Optimising a nanobody against the reductase QueF

The target is QueF from a gammaproteobacterium, an NADPH-dependent 7-cyano-7-deazaguanine reductase that acts in the pathway to the modified tRNA base queuosine; the chain used may be one domain of it.

Target sequence: MDSHPLSLSIEPEEEADVTEELSTSLFRSLCPVTSQPDWATIYIRYKGNKINHKSLLKYLLSYRNHQGFHEECVERIFSDILQRIRIDELFVRANFLRRGGIEINPVRVTPGNSPEIIREIRQ

The binder is a nanobody of 125 residues, numbered sequentially along the chain.

Starting nanobody: QVQLVESGGGSVQAGGSLRLSCAASGYTDFLENMGWFRQAPGKEREGVAALTVFSGSTYYADSVKGRFTVSLDNAKNTVYLQMNSLKPEDTALYYCAATDGIVSRRYGVPSYNYWGQGTQVTVSA

Predicted complex (target, then binder):
Amino acid sequence: MDSHPLSLSIEPEEEADVTEELSTSLFRSLCPVTSQPDWATIYIRYKGNKINHKSLLKYLLSYRNHQGFHEECVERIFSDILQRIRIDELFVRANFLRRGGIEINPVRVTPGNSPEIIREIRQ
Amino acid sequence: QVQLVESGGGSVQAGGSLRLSCAASGYTDFLENMGWFRQAPGKEREGVAALTVFSGSTYYADSVKGRFTVSLDNAKNTVYLQMNSLKPEDTALYYCAATDGIVSRRYGVPSYNYWGQGTQVTVSA
Repeated sequence: MDSHPLSLSIEPEEEADVTEELSTSLFRSLCPVTSQPDWATIYIRYKGNKINHKSLLKYLLSYRNHQGFHEECVERIFSDILQRIRIDELFVRANFLRRGGIEINPVRVTPGNSPEIIREIRQ
Repeated sequence: QVQLVESGGGSVQAGGSLRLSCAASGYTDFLENMGWFRQAPGKEREGVAALTVFSGSTYYADSVKGRFTVSLDNAKNTVYLQMNSLKPEDTALYYCAATDGIVSRRYGVPSYNYWGQGTQVTVSA
């Protein structure tokens, strides 16, 4: 079974620049050690060429059988978006469901974004 | 590619109850929010109740808290609005609405992508 995310599905929609705040609670990956599901809410704020939402969702759902640590998933999402879409500013955070009382919320942001923008994103 | 069909509207006397249903069809596996809006003649459409599909979290307008309950049957992709203690001011066309699996927000408010045709609720004094 192919468990690699489908980064090529990420497509722009228009040439016009937008600023969007996007989220989805449908993200799932598998723990590389236990193969148990890791559910998360993904938050994406960006400024740049509008991302086609259907293509982005297809890409994010392709993680369902991907074995990856939480920080690696966020790093890959961040990198894949930057490679596919012309982006001036990008923020990606994942809020994974807790295991053993530990909250893991990896974040990646382009230079110039402040951490304060992160606190305005809602679940 | 998502269709929403409301049912369950009708006429009832004040103090009565109605249950609205909204059946979703098409690419429904990835809907994130579902909810109910209403519009009375000459007024703007307003949110009534909503839920987040995967978490089950619910939201209610102040005017309906304690009287209305929103719920979801995932197996049937159907959202319900149980309306109790109905008042004449609840008279409106009630719409079901849903967001895609990617929720776009403006000032923290979700943009709803899919809308039903509405079902009329009339509450007489």

The site combines a greasy helix face (H53, L56, L57, L60, L61) with strand residues E21, L22, S23 and T24. Beside these lie S25 and L26 in a loop, and W39, A40, T41, Y43, N95 and L97 on neighbouring strands. In the starting model, the binder's third loop runs along the target strand: G101, V103 and R105 hydrogen-bond to T24, S23 and E21 respectively, while I102 sits among L22, T24, H53, L56 and L57. From the first loop, F30 meets L26, L57 and L61, and E32 bonds to T24 and S25. All structures and effects described here are computed, not measured. Each round is compared with the working design, the best found so far.

1. The F30->M variant, modelled in complex with the target, is seemingly a weaker binder. In the working design, the first-loop F30 rests against the target's L26, L57 and L61. With methionine, the model does not settle on a reliable placement, so no new contacts can be described. A flexible, non-aromatic chain perhaps fills this leucine-rich patch less well. The working design stays as it is.

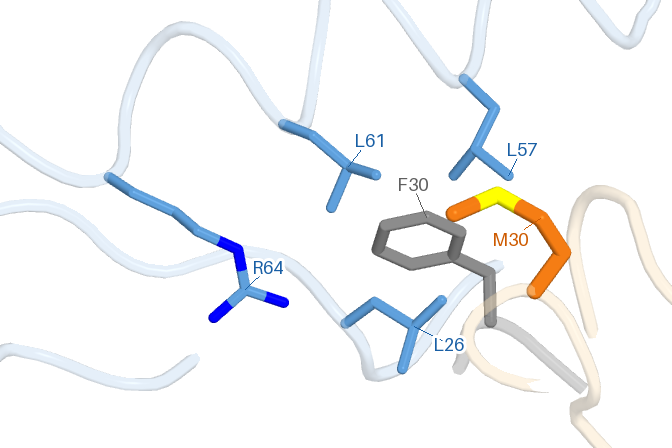
F30->M laid onto the earlier design's pose, near target residues L26, L57, L61 and R64, with the old side chain gray, the new one orange and the target blue. Each close-up shows one of several predicted models, with close polar atoms joined by dashes; the text counts only contacts that most of the models share.

2. The F30->V change is predicted to hurt binding. It starts from the same phenylalanine and the same three target leucines, and again the model gives no trustworthy placement. Valine is much smaller than phenylalanine, so it probably covers less of the greasy surface. F30 is kept.

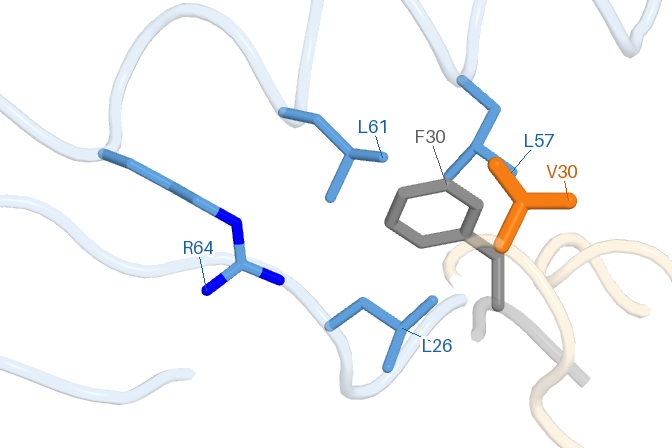
F30->V, with target residues L26, L57, L61 and R64.

3. Modelling suggests that, upon S55->R and S104->V together, the binder gains a great deal of affinity for the target. In the second loop, S55 has no lasting contact, and R55 only grazes L97. In the third, S104 lightly touches E20, E21, L22 and H53, whereas V104 settles against L22; the neighbouring R105 also comes to lie against E21. A nonpolar side chain plausibly suits L22 better than serine does, but the two mutations are not separated. Both enter the working design.

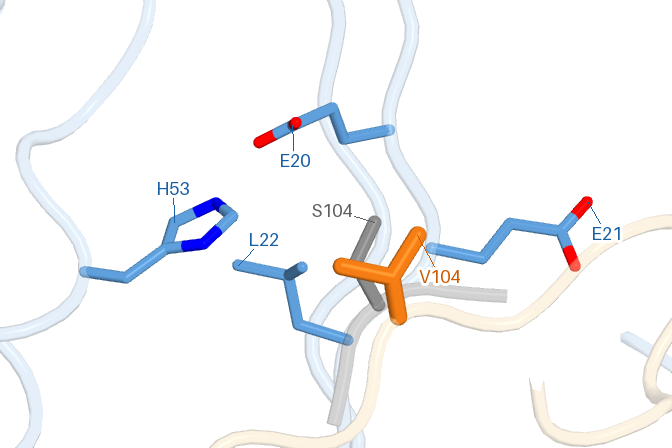
S104->V, with target residues E20, E21, L22 and H53.

4. After V109->D and P110->Q, the binder is predicted to hold on to the target far more loosely than the working design does. Neither original residue, both late in the third loop, has a lasting target contact, and the variant has no dependable pose. The cause may be a disturbed loop, since two nonpolar residues become polar ones, but the contacts cannot confirm it. Neither mutation is kept.

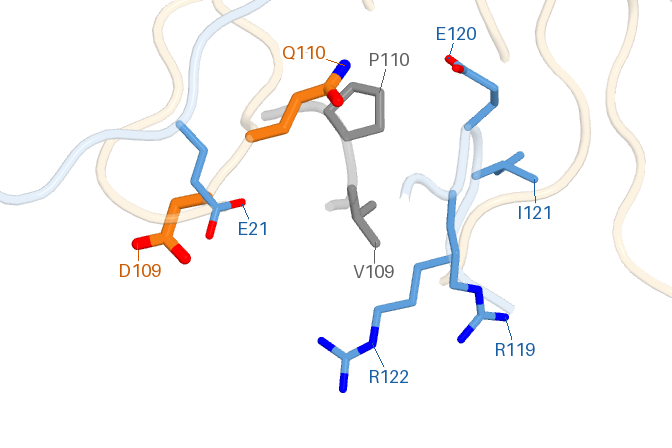
V109->D and P110->Q laid onto the earlier design's pose, with target residues E21, R119, E120, I121 and R122.

5. If F30->L, F54->I and G101->Q are made together in this binder, predicted binding goes down sharply. L30 only grazes L26 and L61, where F30 sat firmly. I54, in the second loop, keeps F54's contact with W39. Q101 loses the backbone hydrogen bond that G101 made to T24 and merely brushes L57. The pose shifts, and R55 gains hydrogen bonds to T41 and the backbone of N95, evidently without making up the loss. The weakened contacts at 30 and 101 are the likelier causes, though the three mutations cannot be told apart. The working design is unchanged.

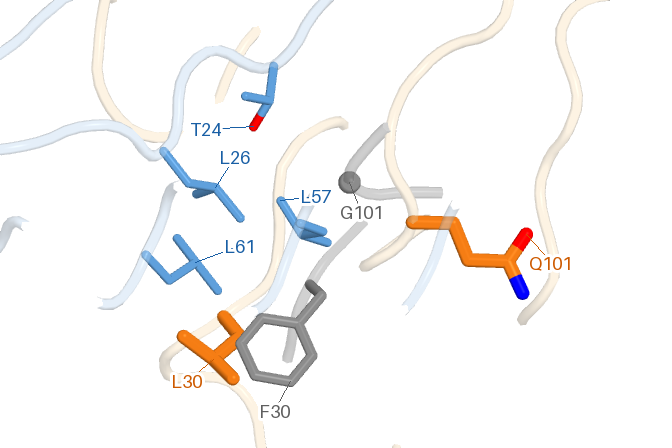
F30->L and G101->Q, with target residues T24, L26, L57 and L61.

6. The E32->D variant shows poorer predicted binding. In the first loop, E32 hydrogen-bonds to the side chains of T24 and S25 and to the backbone of S25. D32 keeps both bonds to S25 but loses the one to T24, perhaps because its side chain is shorter. The pose shifts, F54 now reaches L26, and R55 bonds to the backbone of N95, yet these gains do not rescue the prediction. E32 remains.

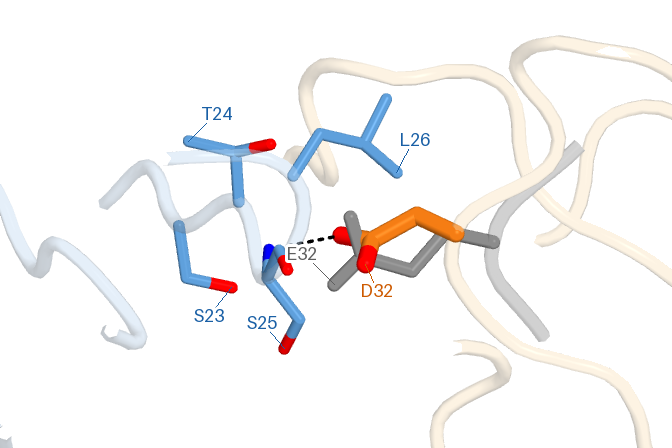
E32->D, with target residues S23, T24, S25 and L26.

7. The variant with E32->D, N33->T and N113->D, modelled in complex with the target, is seemingly a stronger binder. This time D32 bonds to T24 and to the backbone of S25, giving up the bond to the S25 side chain. F54 again gains L26. Positions 33 and 113 have no lasting target contact before or after. Since E32->D alone is predicted to weaken binding, the benefit seems to need one or both companions, but the contacts do not show how. All three mutations are carried forward.

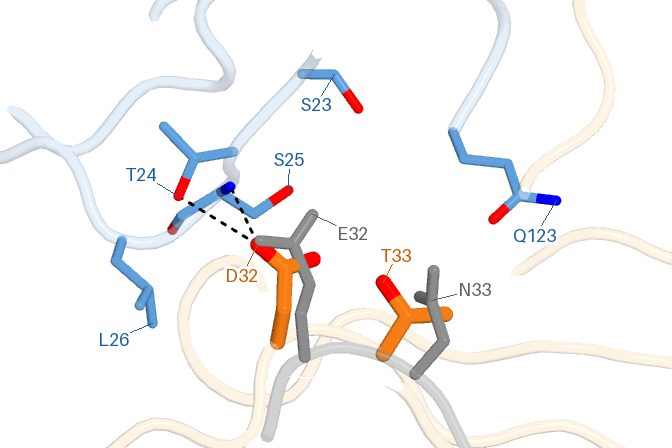
E32->D and N33->T, with target residues S23, T24, S25, L26 and Q123.

8. The T52->I and P110->I pair is predicted to be neutral for binding. T52, in the second loop, lies against S25; I52 only skims S25 and T41. Position 110 contacts nothing lasting in either form, while Y107 gains a backbone hydrogen bond to E21. That new bond may offset the looser fit at position 52. Neither mutation is adopted.

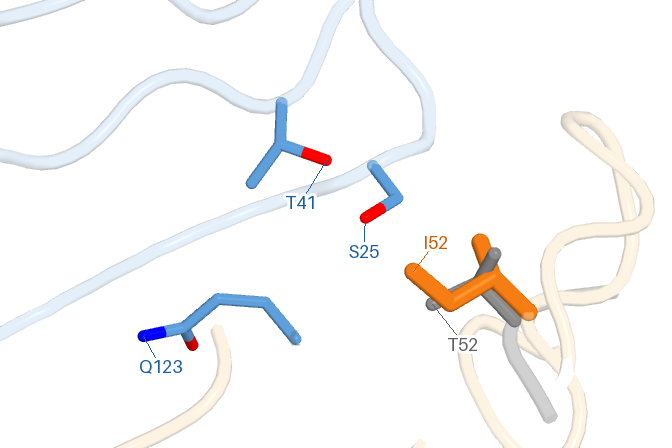
T52->I, with target residues S25, T41 and Q123.

9. Modelling suggests that, upon Y107->P and G108->L, the binder loses much of its affinity for the target. In the working design, Y107 lightly touches E21, and the backbone of G108 hydrogen-bonds to it. The variant's pose is too uncertain to read. Proline is rigid and leucine far bulkier than glycine, so this stretch of the third loop may no longer adopt its shape. Y107 and G108 stay.

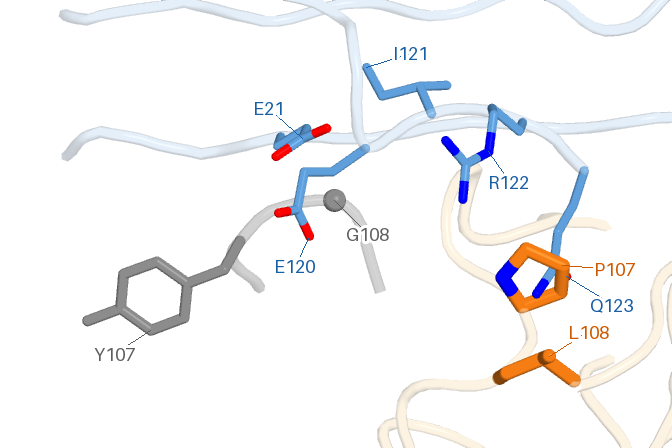
Y107->P and G108->L laid onto the earlier design's pose, with target residues E21, E120, I121, R122 and Q123.

10. After V104->L and R105->G, the binder is predicted to hold on to the target far more loosely than the working design does. V104 lies against L22. R105 pairs backbone to backbone with E21, also rests against it, and uses its side chain to hydrogen-bond to S23. No reliable pose emerges for the variant. Glycine has no side chain with which to keep the S23 bond, a likely part of the loss, though leucine's share is unknown. Both mutations are dropped.

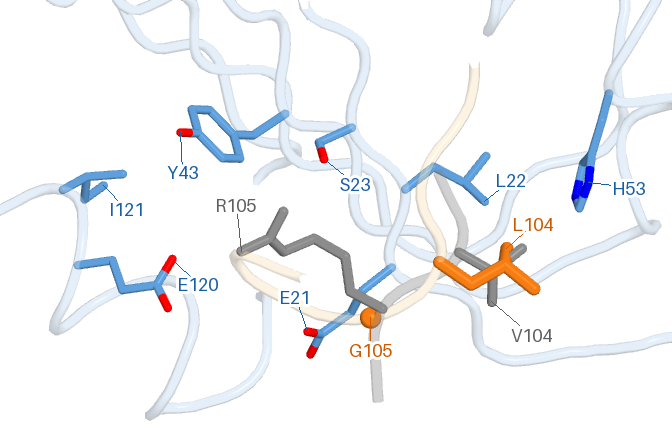
V104->L and R105->G, with target residues E21, L22, S23, Y43, H53, E120 and I121.

11. If T52->V is made in this binder, predicted binding goes up. V52 touches S25 more lightly than T52 did, so the gain does not come from its own contact. Elsewhere, D32 now lies against L26, and R55 adds a hydrogen bond to the side chain of N95. These neighbouring contacts may account for the improvement. V52 joins the working design.

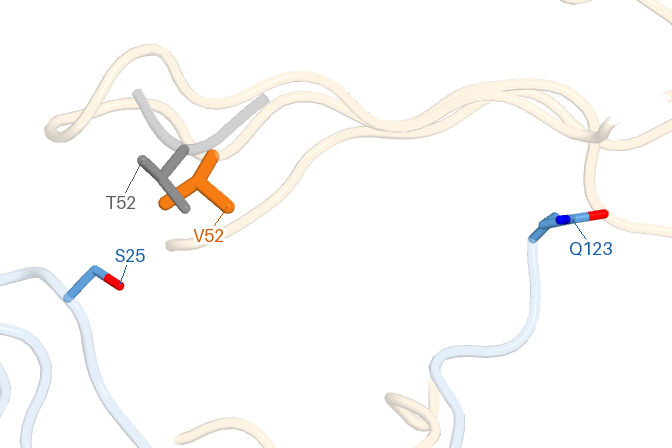
T52->V, with target residues S25 and Q123.

12. The variant with F54->M, R55->I and R105->H shows unchanged predicted binding. M54 keeps F54's contacts with L26 and W39. I55 loses R55's hydrogen bonds to T41 and N95, and only brushes S25 and L97. H105 retains the backbone pairing with E21 and the bond to S23, and adds L22. D32 loses L26, and G108 its bond to E21. Why these losses cost nothing overall is not clear from the contacts. The working design stands.

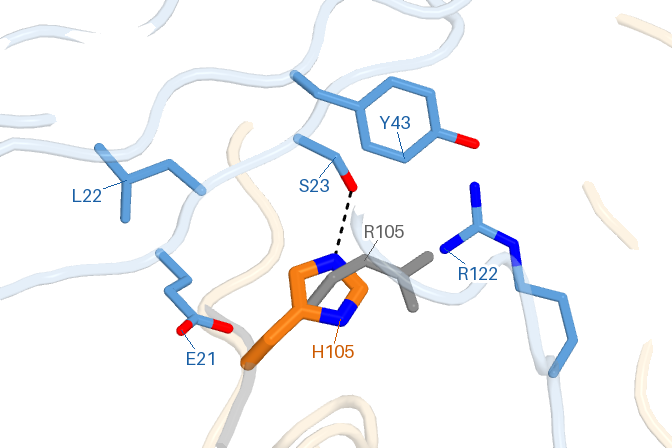
R105->H, with target residues E21, L22, S23, Y43 and R122.

13. The variant with F30->W, L31->W and F54->W, modelled in complex with the target, is seemingly a much weaker binder. W30 still meets L26 and L61, and W31 touches L26 as lightly as L31 did. W54, however, keeps L26 but loses W39, and R55 loses its bond to N95. Three bulky tryptophans may crowd the site, though no single one can be blamed. None is kept.

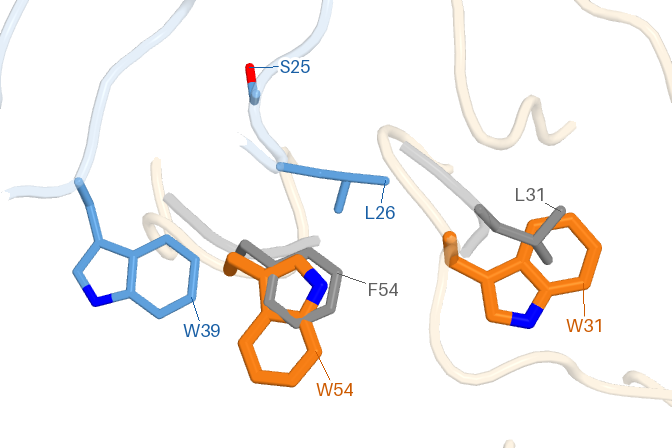
L31->W and F54->W, with target residues S25, L26 and W39.

14. The combined F30->N, F54->L and Y107->R change is predicted to be neutral for binding. N30 keeps L26 but loses L61, and L54 holds both L26 and W39. R107 gains a backbone hydrogen bond to E21. Nearby, R105 forms a salt bridge with E120 and bonds to the backbone of R119, Y59 reaches E120, and D32 loses L26. The new charged contacts may balance the greasy ones given up. The working design is retained.

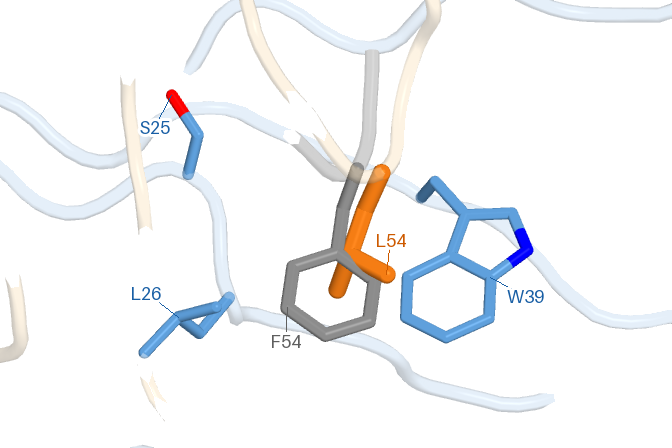
F54->L, with target residues S25, L26 and W39.

15. Modelling suggests that, upon V104->Y, the binder loses affinity for the target. Y104 still lies against L22 and adds E20. R55 also gains A40, Y59 gains E120, and R105 forms a salt bridge with E120. The contacts therefore do not explain the decline; tyrosine's bulk may be awkward here. V104 remains.

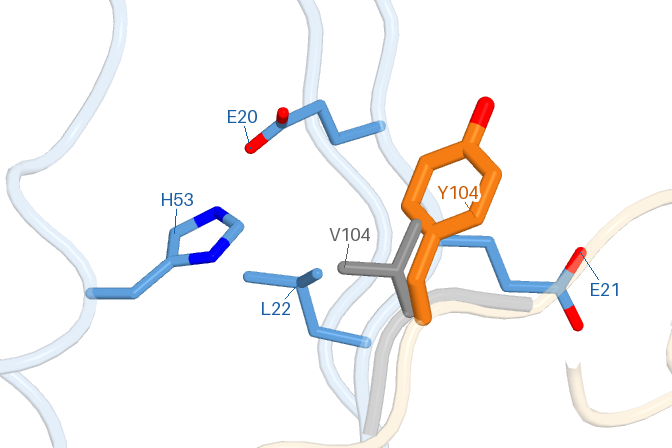
V104->Y, with target residues E20, E21, L22 and H53.

The best design overall is therefore the working design set in round 11. It carries E32->D, N33->T, T52->V, S55->R, S104->V and N113->D, and is predicted to bind far better than the starting nanobody.

Final nanobody: QVQLVESGGGSVQAGGSLRLSCAASGYTDFLDTMGWFRQAPGKEREGVAALVVFRGSTYYADSVKGRFTVSLDNAKNTVYLQMNSLKPEDTALYYCAATDGIVVRRYGVPSYDYWGQGTQVTVSA

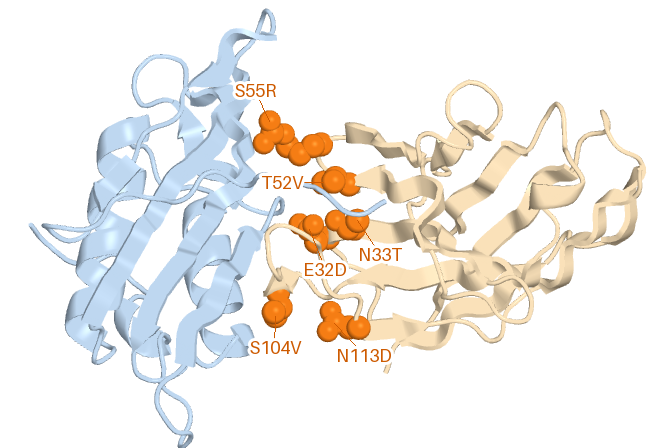
The whole final complex, target pale blue and binder pale orange, with the side chains that differ from the start as orange spheres.

What this target wants, according to the predictions, is a third loop that follows its strand, with greasy and polar contacts on either side. G101, V103, R105 and G108 supply backbone hydrogen bonds to T24, S23 and E21, while I102 fills the pocket around L22, H53, L56 and L57; I102 and V103 were never varied. At 104, a compact nonpolar valine is favored over tyrosine. At 105, a side chain that can bond to S23 looks useful: arginine and histidine both do so, whereas glycine appears only in a much weaker pair.

At 30, phenylalanine is favored over methionine and valine; asparagine is tolerated only in company. Position 54 needs a nonpolar side chain that reaches L26 and W39, and leucine or methionine may serve as well as phenylalanine. R55 offers bonds to T41 and N95, but its separate value is unproven. Valine at 52 helps on its own, while aspartate at 32 is favored only alongside T33 and D113.

The predictions advise against piling tryptophans onto the first two loops and against disruptive changes at 107 to 110, even where a residue touches nothing.